Interviewer: What surface of the target does the binder cover?

Designer: The target is a bacterial antibiotic biosynthesis monooxygenase. Our antibody Fv covers a patch of helices, strands and loops, where aromatic side chains and prolines lie beside several acidic residues. The structures are models, so every effect on binding is a prediction rather than a measurement.

Interviewer: Here is the target: MSEARVSNNKTEFAVIYQWLIKPGKETQFRKAWEGLTLLQMNNRGSRGSRLHKSEQGTWIAYAQWVDKKSWEASCEQKPEDEMWSQLMLDAVEDTWPPTFLAPIADHLMPEQLASQGLTGPHVKH

And here is the starting Fv, numbered sequentially along each chain: VH: EVQLQQSGTVLARPGASVKMSCKASGYVFFEPYVHWVKQRPGQGLEWIGTIDTNKGDTSYNQKFKGKAKLTAVTSASTAYMEVSSLTNEDSAVYYCTRGWSKRLAAFAYWGQGTSVTVSS VL: DVLMTQTPLSLPVSLGDQASISCRSSQSLLHSNGNNYLEWYLQKPGQSPKLLIYKASNRYSGVPDRFSGSGSGTDFTLKISRVEAEDLGVYYCFQSLSGPTFGGGTKLEIK

Structure prediction before any mutation:
């Protein structure tokens, strides 16, 4: 019988964003991006996002959403914090159109201790 | 779905003005620019200008300065273009479209076009 | 103003042929950040233009891989490796670096 370790995977849509950041405005971008992302999670149906710096020097966010309609609805609204929006855009040297993704398999491990900066497996030490 | 919905067909007389609208849904969290593009029958595409629908800042192709005026009502997510002192040369389809940033247009979303016919 | 010159103005092909369209700009489209701000669009009769290529060589989402863009600075090329009926229409290059401008268009049509 199935164990019903049910992952109610509600994420049917993901987006990749890519930016080139103006030299010296990296902290400005990160703070603004974090502020806007948290508002999207709280108010607009985002399932979270991770910001990365690539080896080529661009910054890449992987963002999860319930579905594409939720993402589109969020995009139709004004930024909830105009200052964060202006600061984020001011820090951008260049951008790419977003890449739209439909998840088809998911084997990511949940991160249970990441919020505290702790490392190691759940059984650690 | 992301949509740009434009106002309907216009028949006008020479010397009049026309104001057309573009309701720009799908406000991505990038820059809020709406661009306008003209196409005369059987002719190519001409970029008219752009407006930041949040701040109201505009940039125009020099050819259209004084001919076209771009405005926006931010609360309604609607951009407007007014074309004045109409002549036969203004008979065209006018498209609105969205860019991703100031430097990258990459117009993936277009309105259906507003047809303007100027006849005497 | 940056002038965008497309050649040829008309390109008759048979289905299955390779097609090549040239776009030349009067000023460099290569920004100091390393990107070329050159785009390609296809417009079919009665339709709005559709984005094919941005930043000279990047295919937009959903564009078939038979489309490729290349070039840098002032000279750019769009290639279609095997023309299909749905590819017929008018192709425009477009620069967004400085006072955006379209090329004059290239009509891809059946011989």
């Amino acid at each position: 019988m199935s164990e019903a370790r049910v992952s109610n995977n509600k994420t049917e849509f993901a987006v990749i964003y890519q930016w080139l950041i103006k030299p010296g405005k990296e902290t400005q971008f990160r703070k603004a991006w974090e502020g806007l992302t948290l508002l999207q999670m709280n108010n607009r149906g985002s399932r979270g996002s991770r910001l990365h710096k690539s080896e080529q020097g661009t910054w890449i966010a992987y963002a999860q959403w319930v579905d594409k309609k939720s993402w589109e609805a969020s995009c139709e609204q004004k930024p909830e914090d105009e200052m964060w929006s202006q600061l984020m855009l001011d820090a951008v040297e260049d951008t790419w159109p977003p890449t739209f993704l439909a998840p088809i398999a998911d084997h990511l491990m949940p991160e249970q201790l990441a919020s505290q900066g702790l490392t190691g497996p759940h059984v650690k030490h | 779905e992301v949509q740009l919905q434009q106002s309907g067909t216009v028949l006008a007389r020479p010397g009049a003005s026309v104001k057309m609208s573009c309701k720009a849904s799908g406000y991505v969290f990038f820059e809020p620019y709406v661009h306008w593009v003209k196409q005369r029958p059987g002719q190519g595409l001409e970029w008219i200008g752009t407006i930041d629908t949040n701040k109201g800042d505009t940039s125009y192709n020099q050819k259209f300065k004084g001919k076209a005026k771009l405005t926006a009502v931010t609360s309604a997510s609607t951009a407007y273009m007014e074309v004045s002192s109409l002549t036969n040369e203004d008979s065209a389809v006018y498209y609105c479209t969205r860019g991703w940033s100031k430097r990258l247009a990459a117009f993936a979303y277009w309105g259906q076009g507003t047809s303007v016919t100027v006849s005497s | 103003d940056v002038l965008m010159t497309q050649t040829p103005l008309s390109l008759p092909v048979s289905l299955g042929d390779q097609a090549s369209i040239s776009c030349r700009s009067s000023q460099s489209l290569l920004h100091s950040n390393g990107n070329n701000y050159l785009e390609w669009y296809l417009q079919k009769p009665g339709q709005s233009p559709k984005l094919l290529i941005y930043k000279a060589s990047n295919r937009y989402s959903g564009v078939p891989d038979r489309f490729s863009g290349s070039g840098s600075g002032t000279d750019f090329t769009l290639k279609i490796s095997r023309v299909e009926a749905e590819d017929l229409g008018v192709y425009y290059c477009f620069q967004s670096l400085s006072g955006p401008t379209f090329g004059g268009g290239t009509k891809l049509e059946i011989k």

For the first step, is VL N33D likely to strengthen binding?

Designer: No, it probably weakens it. In CDR-L1, N33 rests against target L20. Aspartate is similar in size but puts a negative charge near target D94, so repulsion is a plausible cause.

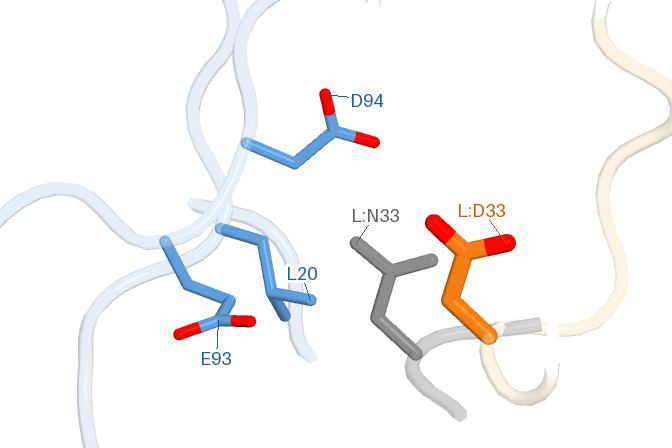
VL N33D near target L20, E93 and D94, with the old side chain gray, the new one orange and the target blue. In every panel, a dashed line is a polar contact in that particular model; the text follows the consensus of the predictions, so the two can differ.

Interviewer: How would you tag VH F30G: better, worse or a tie?

Designer: A predicted tie, so the parent stays. This CDR-H1 phenylalanine lies against target Y17 and P98, whereas glycine only grazes L89. Losing a whole ring costs little, suggesting those contacts contribute little in this pose.

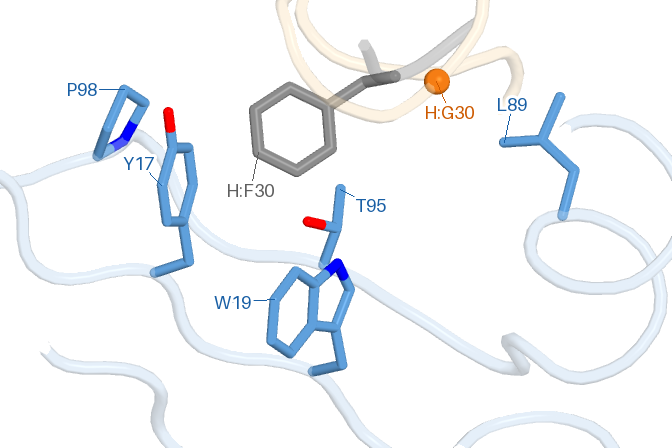
VH F30G with target Y17, L89 and P98.

Interviewer: Is the VL Y54T variant predicted to bind more strongly?

Designer: Yes, it appears to, and it becomes the parent. The framework tyrosine presses against target W96 and P97, while the smaller threonine hardly reaches P97. Elsewhere, VH F30 gains contact with target T95. Removing bulk may let the Fv settle better, though the contacts alone don't establish that.

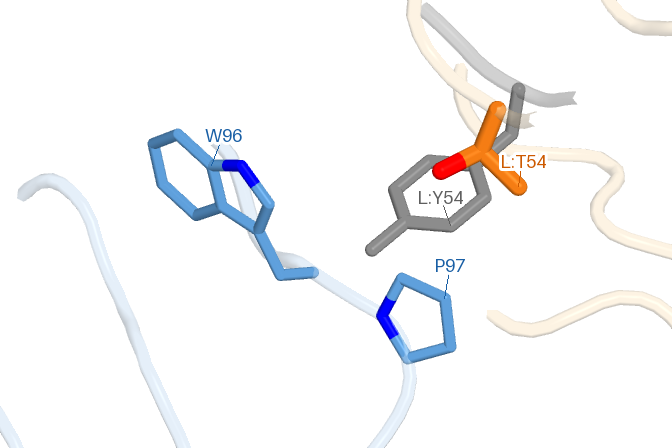
VL Y54T beside target W96 and P97.

Interviewer: Is VH F30Y with VL S61K likely to help?

Designer: No, it probably weakens binding greatly. In the parent, VH F30 touches target Y17 and T95, and VL S61, in CDR-L2, skims target P98, T99 and F100. The variant adds a hydroxyl to one and a long, charged side chain to the other. It has no reliable modeled pose, and I can't separate the two effects.

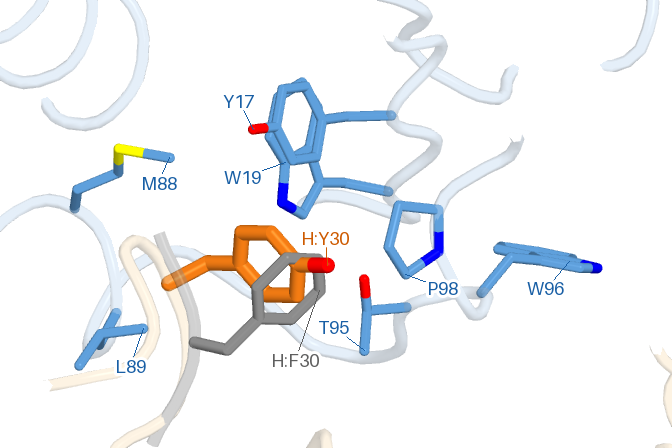
VH F30Y with target Y17, T95 and P98.

Interviewer: Better, worse or a tie for VH F29W with VL K55I?

Designer: Better in the prediction, and both carry forward. VH F29 sits among target Y17, W19, W33, L36 and M88. Tryptophan keeps all but W19 and adds Q40, and its broader ring may fill this largely hydrophobic pocket more fully. VL K55 gives up a salt bridge to target D94, a hydrogen bond to the T95 backbone and contact with W96, while isoleucine meets P97.

The pose also shifts. VH S25, G26 and Y27 gain hydrogen bonds to target E76, Q77 and S85, respectively. VH R103 loses its salt bridge to target E93, and VH L104 leaves target T95 and W96. Neither mutation alone can take the credit.

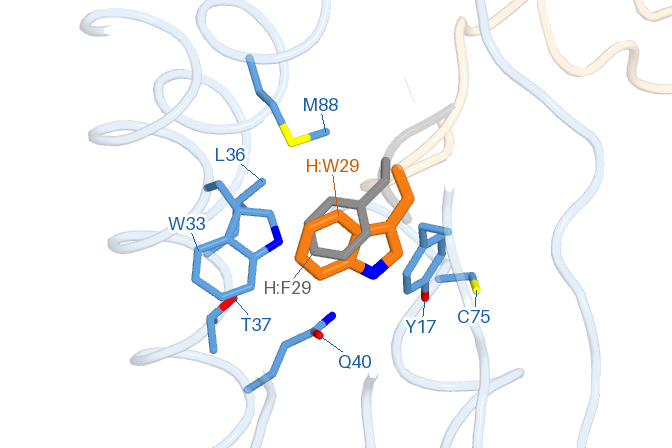
VH F29W among target Y17, W33, L36, Q40 and M88.

Interviewer: Is VH E31F with VL N58M predicted to bind more strongly?

Designer: No, it appears to bind far more weakly. VH position 31 only trades a glancing contact with target L89 for one with C75. VL M58 sits more firmly on target P97 than the asparagine does. However, VH G26 and Y27 lose their backbone hydrogen bonds, which may outweigh the added hydrophobic contact.

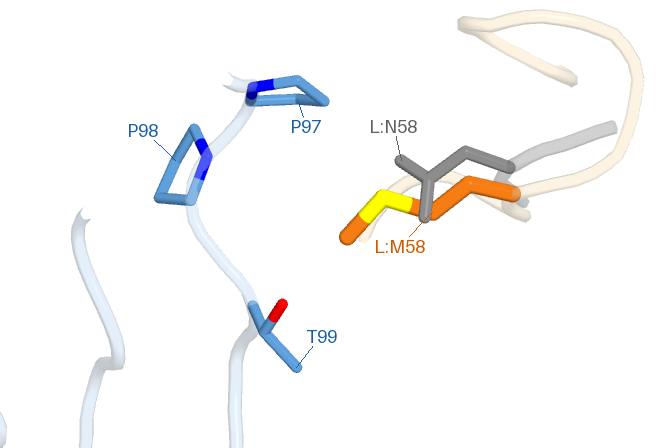
VL N58M beside target P97, P98 and T99.

Interviewer: Is VH Y27M/V28S likely to strengthen binding?

Designer: No, a large loss is likely. VH V28 nestles against target L36, C75, Q77 and D81, and its backbone hydrogen-bonds to C75 and S85. The small, polar serine only brushes that area. VH position 27 exchanges its backbone bond to target S85 for one to C75. Losing the valine's fit could be the cause, but it isn't isolated.

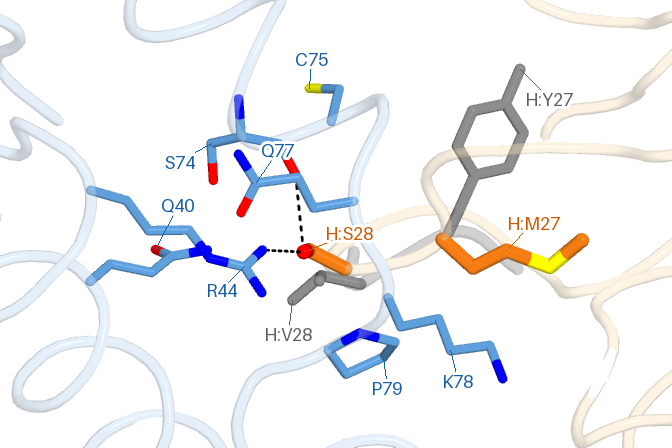
VH Y27M/V28S near target C75, Q77 and K78.

Interviewer: Which tag goes on VH G26L/L104I?

Designer: Much worse, as modeled. VH G26 makes a backbone hydrogen bond with target Q77, whereas leucine merely skims C75 and E76, and neighboring bonds rearrange. In CDR-H3, isoleucine keeps the leucine's contact with target P97 and adds W96. Glycine allows backbone shapes that other residues resist, which may matter here.

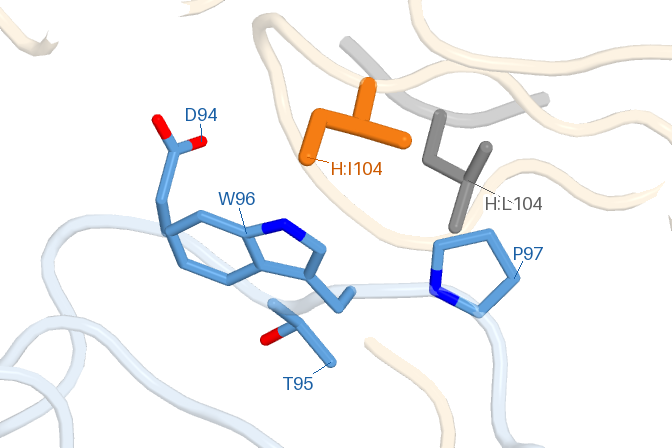
VH L104I beside target W96 and P97.

Interviewer: Is VH L104W with VL H31N predicted to bind more strongly?

Designer: No, it appears much weaker. The tryptophan keeps target P97, adds W96 and hydrogen-bonds to the T95 backbone. VL position 31 hardly touches target D94 either way. Meanwhile, VH W29 loses target W33, VH F30 loses T95, and VL N33 no longer rests against D94. The local gain may come at the expense of the wider fit.

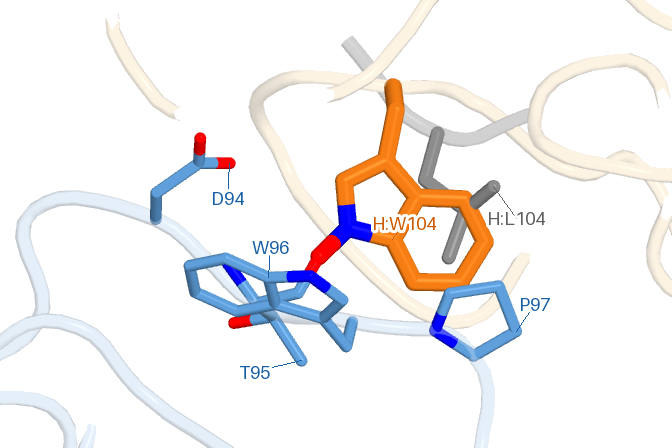
VH L104W beside target T95, W96 and P97.

Interviewer: Is VH W29F/L104I likely to improve binding?

Designer: No, it probably weakens it. In the pocket, phenylalanine trades target Q40 for W19, while the isoleucine extends from target P97 to T95 and W96. VH Y27 and V28 both lose backbone bonds to target S85. Again, extra CDR-H3 contact accompanies a disturbed CDR-H1.

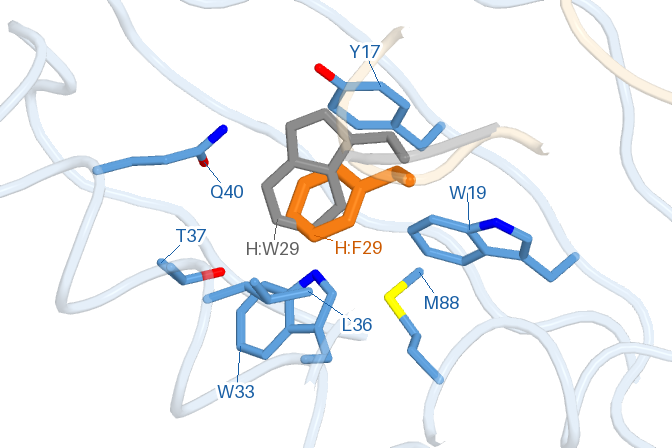
VH W29F among target Y17, W19, W33 and Q40.

Interviewer: How do you tag VH W29F with VL T54Y?

Designer: Far worse, by prediction. Phenylalanine keeps the tryptophan's pocket partners and adds target W19, and tyrosine leans on target P97 more than threonine does. Yet the hydrogen bonds from VH S25, G26 and Y27 disappear. This is the starting design plus VL K55I, so that mutation alone apparently can't deliver the parent's advantage.

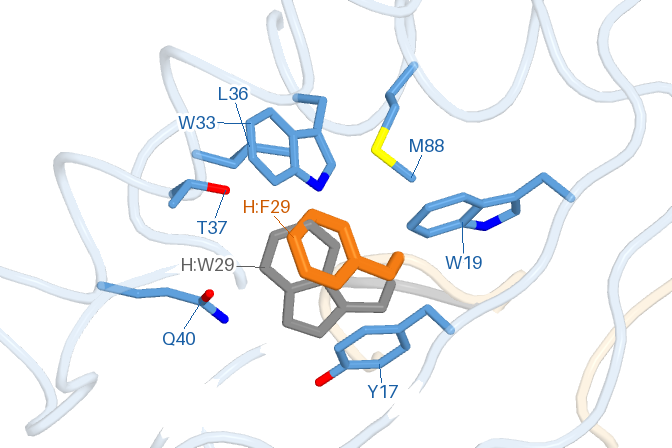
VH W29F with target W19, L36, Q40 and M88.

Interviewer: Is VH F30I with VL S61K predicted to bind more strongly?

Designer: No, it appears far weaker, with no trustworthy pose. In the parent, VH F30 contacts target Y17, T95 and P98, while VL S61 hydrogen-bonds to target K68 and touches F100. A lysine there would bring two positive charges together. Both variants containing VL S61K fare badly, making it a suspect, but both also change VH F30.

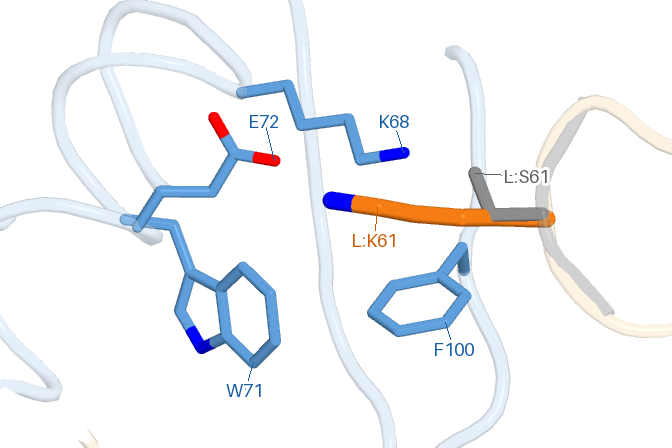
VL S61K, laid onto the parent's pose, near target K68 and F100.

Interviewer: Is VH N54Q/Y109G likely to strengthen binding?

Designer: No, it probably weakens it sharply. VH N54, in CDR-H2, only grazes target Q77 and Q86, while VH Y109, in CDR-H3, hydrogen-bonds to target E72. Glycine removes that side chain and may loosen the loop. The variant can't be placed with confidence, so this remains an inference.

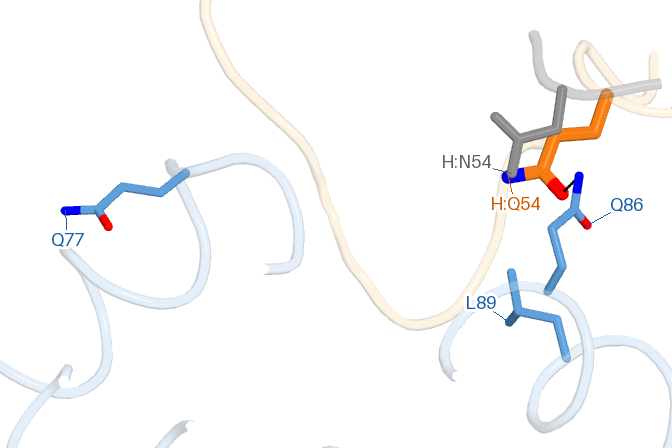
VH N54Q near target Q77, Q86 and L89.

Interviewer: Better, worse or a tie for VL I55M?

Designer: Predicted to be much worse. Isoleucine rests on target P97, but with methionine no dependable pose emerges. Both are hydrophobic, so the compact, branched shape may matter in this parent, although there are no new contacts to confirm it.

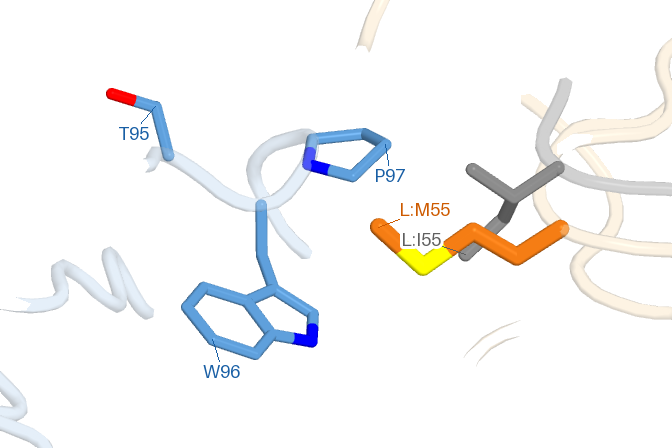
VL I55M beside target T95, W96 and P97.

Interviewer: Is VH W29I predicted to bind more strongly?

Designer: No, it appears weaker. Tryptophan lies snugly against target Y17, W33, L36, Q40 and M88, whereas isoleucine makes only slight contact with Y17, Q40, M88 and L89. The hydrogen bonds from VH S25, G26 and Y27 also go. This single mutation suggests that the large ring both fills the pocket and positions the loop.

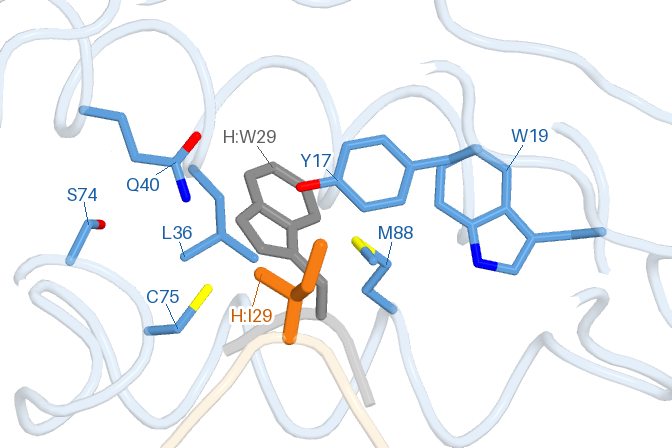
VH W29I among target Y17, L36, Q40 and M88.

Interviewer: Is VH Y27L/W29V likely to help?

Designer: No, binding probably weakens. Valine keeps only target Y17 of the tryptophan's partners. The leucine touches target C75, but that position's backbone bond to S85 is gone. An underfilled pocket would fit this result, though the leucine may contribute.

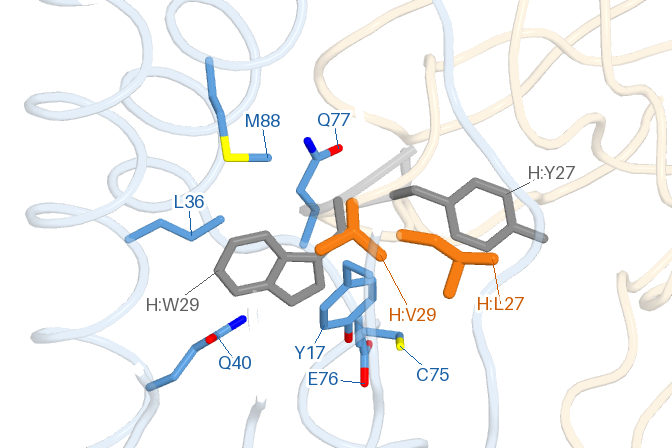
VH Y27L/W29V near target Y17, L36 and C75.

Interviewer: And your tag for VH G26K/S101N?

Designer: Much worse in the prediction, and the pose is too uncertain to read. In the parent, VH G26 bonds to the backbone of target Q77, while VH S101, in CDR-H3, scarcely meets target T95. Both glycine replacements fare badly, consistent with a tight fit there, but neither comes alone.

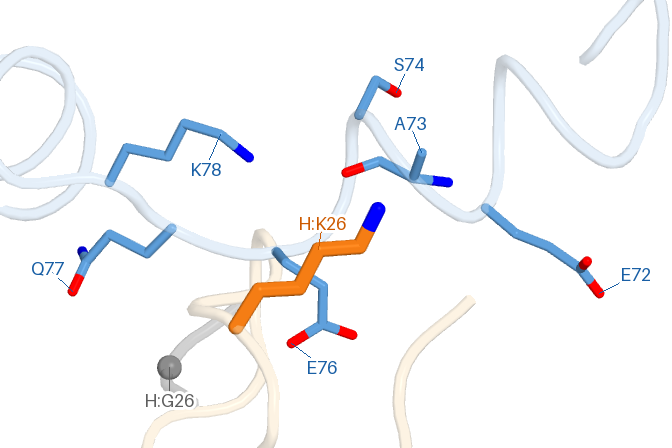
VH G26K, laid onto the parent's pose, near target E76, Q77 and K78.

Interviewer: Which design comes out best overall?

Designer: The one carrying VH F29W and VL Y54T/K55I. It is predicted to bind far better than the start, with moderate confidence in the interface.

Its sequence is: VH: EVQLQQSGTVLARPGASVKMSCKASGYVWFEPYVHWVKQRPGQGLEWIGTIDTNKGDTSYNQKFKGKAKLTAVTSASTAYMEVSSLTNEDSAVYYCTRGWSKRLAAFAYWGQGTSVTVSS VL: DVLMTQTPLSLPVSLGDQASISCRSSQSLLHSNGNNYLEWYLQKPGQSPKLLITIASNRYSGVPDRFSGSGSGTDFTLKISRVEAEDLGVYYCFQSLSGPTFGGGTKLEIK

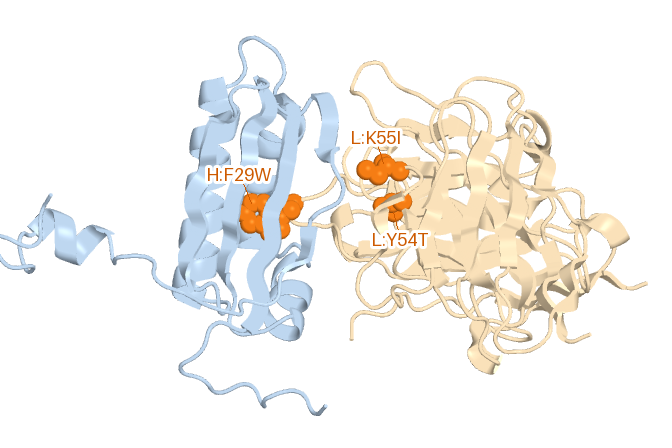
The final complex, with the target pale blue, the binder pale orange and side chains that differ from the start as orange spheres.

Interviewer: So what does this target want from a binder?

Designer: The predictions favor tryptophan at VH 29, filling the pocket of target Y17, W33, L36, Q40 and M88. Beside it, they favor keeping VH G26, Y27 and V28, whose backbones bond to target Q77, S85 and C75, with the valine adding a close hydrophobic fit.

Around target P97, they favor modest side chains: threonine at VL 54, isoleucine at VL 55 and leucine at VH 104. The acidic residues have polar or positive partners, with target E76 meeting VH S25 and R98, E72 meeting VH Y109, and D94 meeting VH R103 and VL N33.

They disfavor a negative charge near target D94, a smaller side chain at VH 29, methionine at VL 55 and, less certainly, a positive charge near target K68. Extra contact around target W96 and P97 doesn't appear to pay when CDR-H1 loses its hold.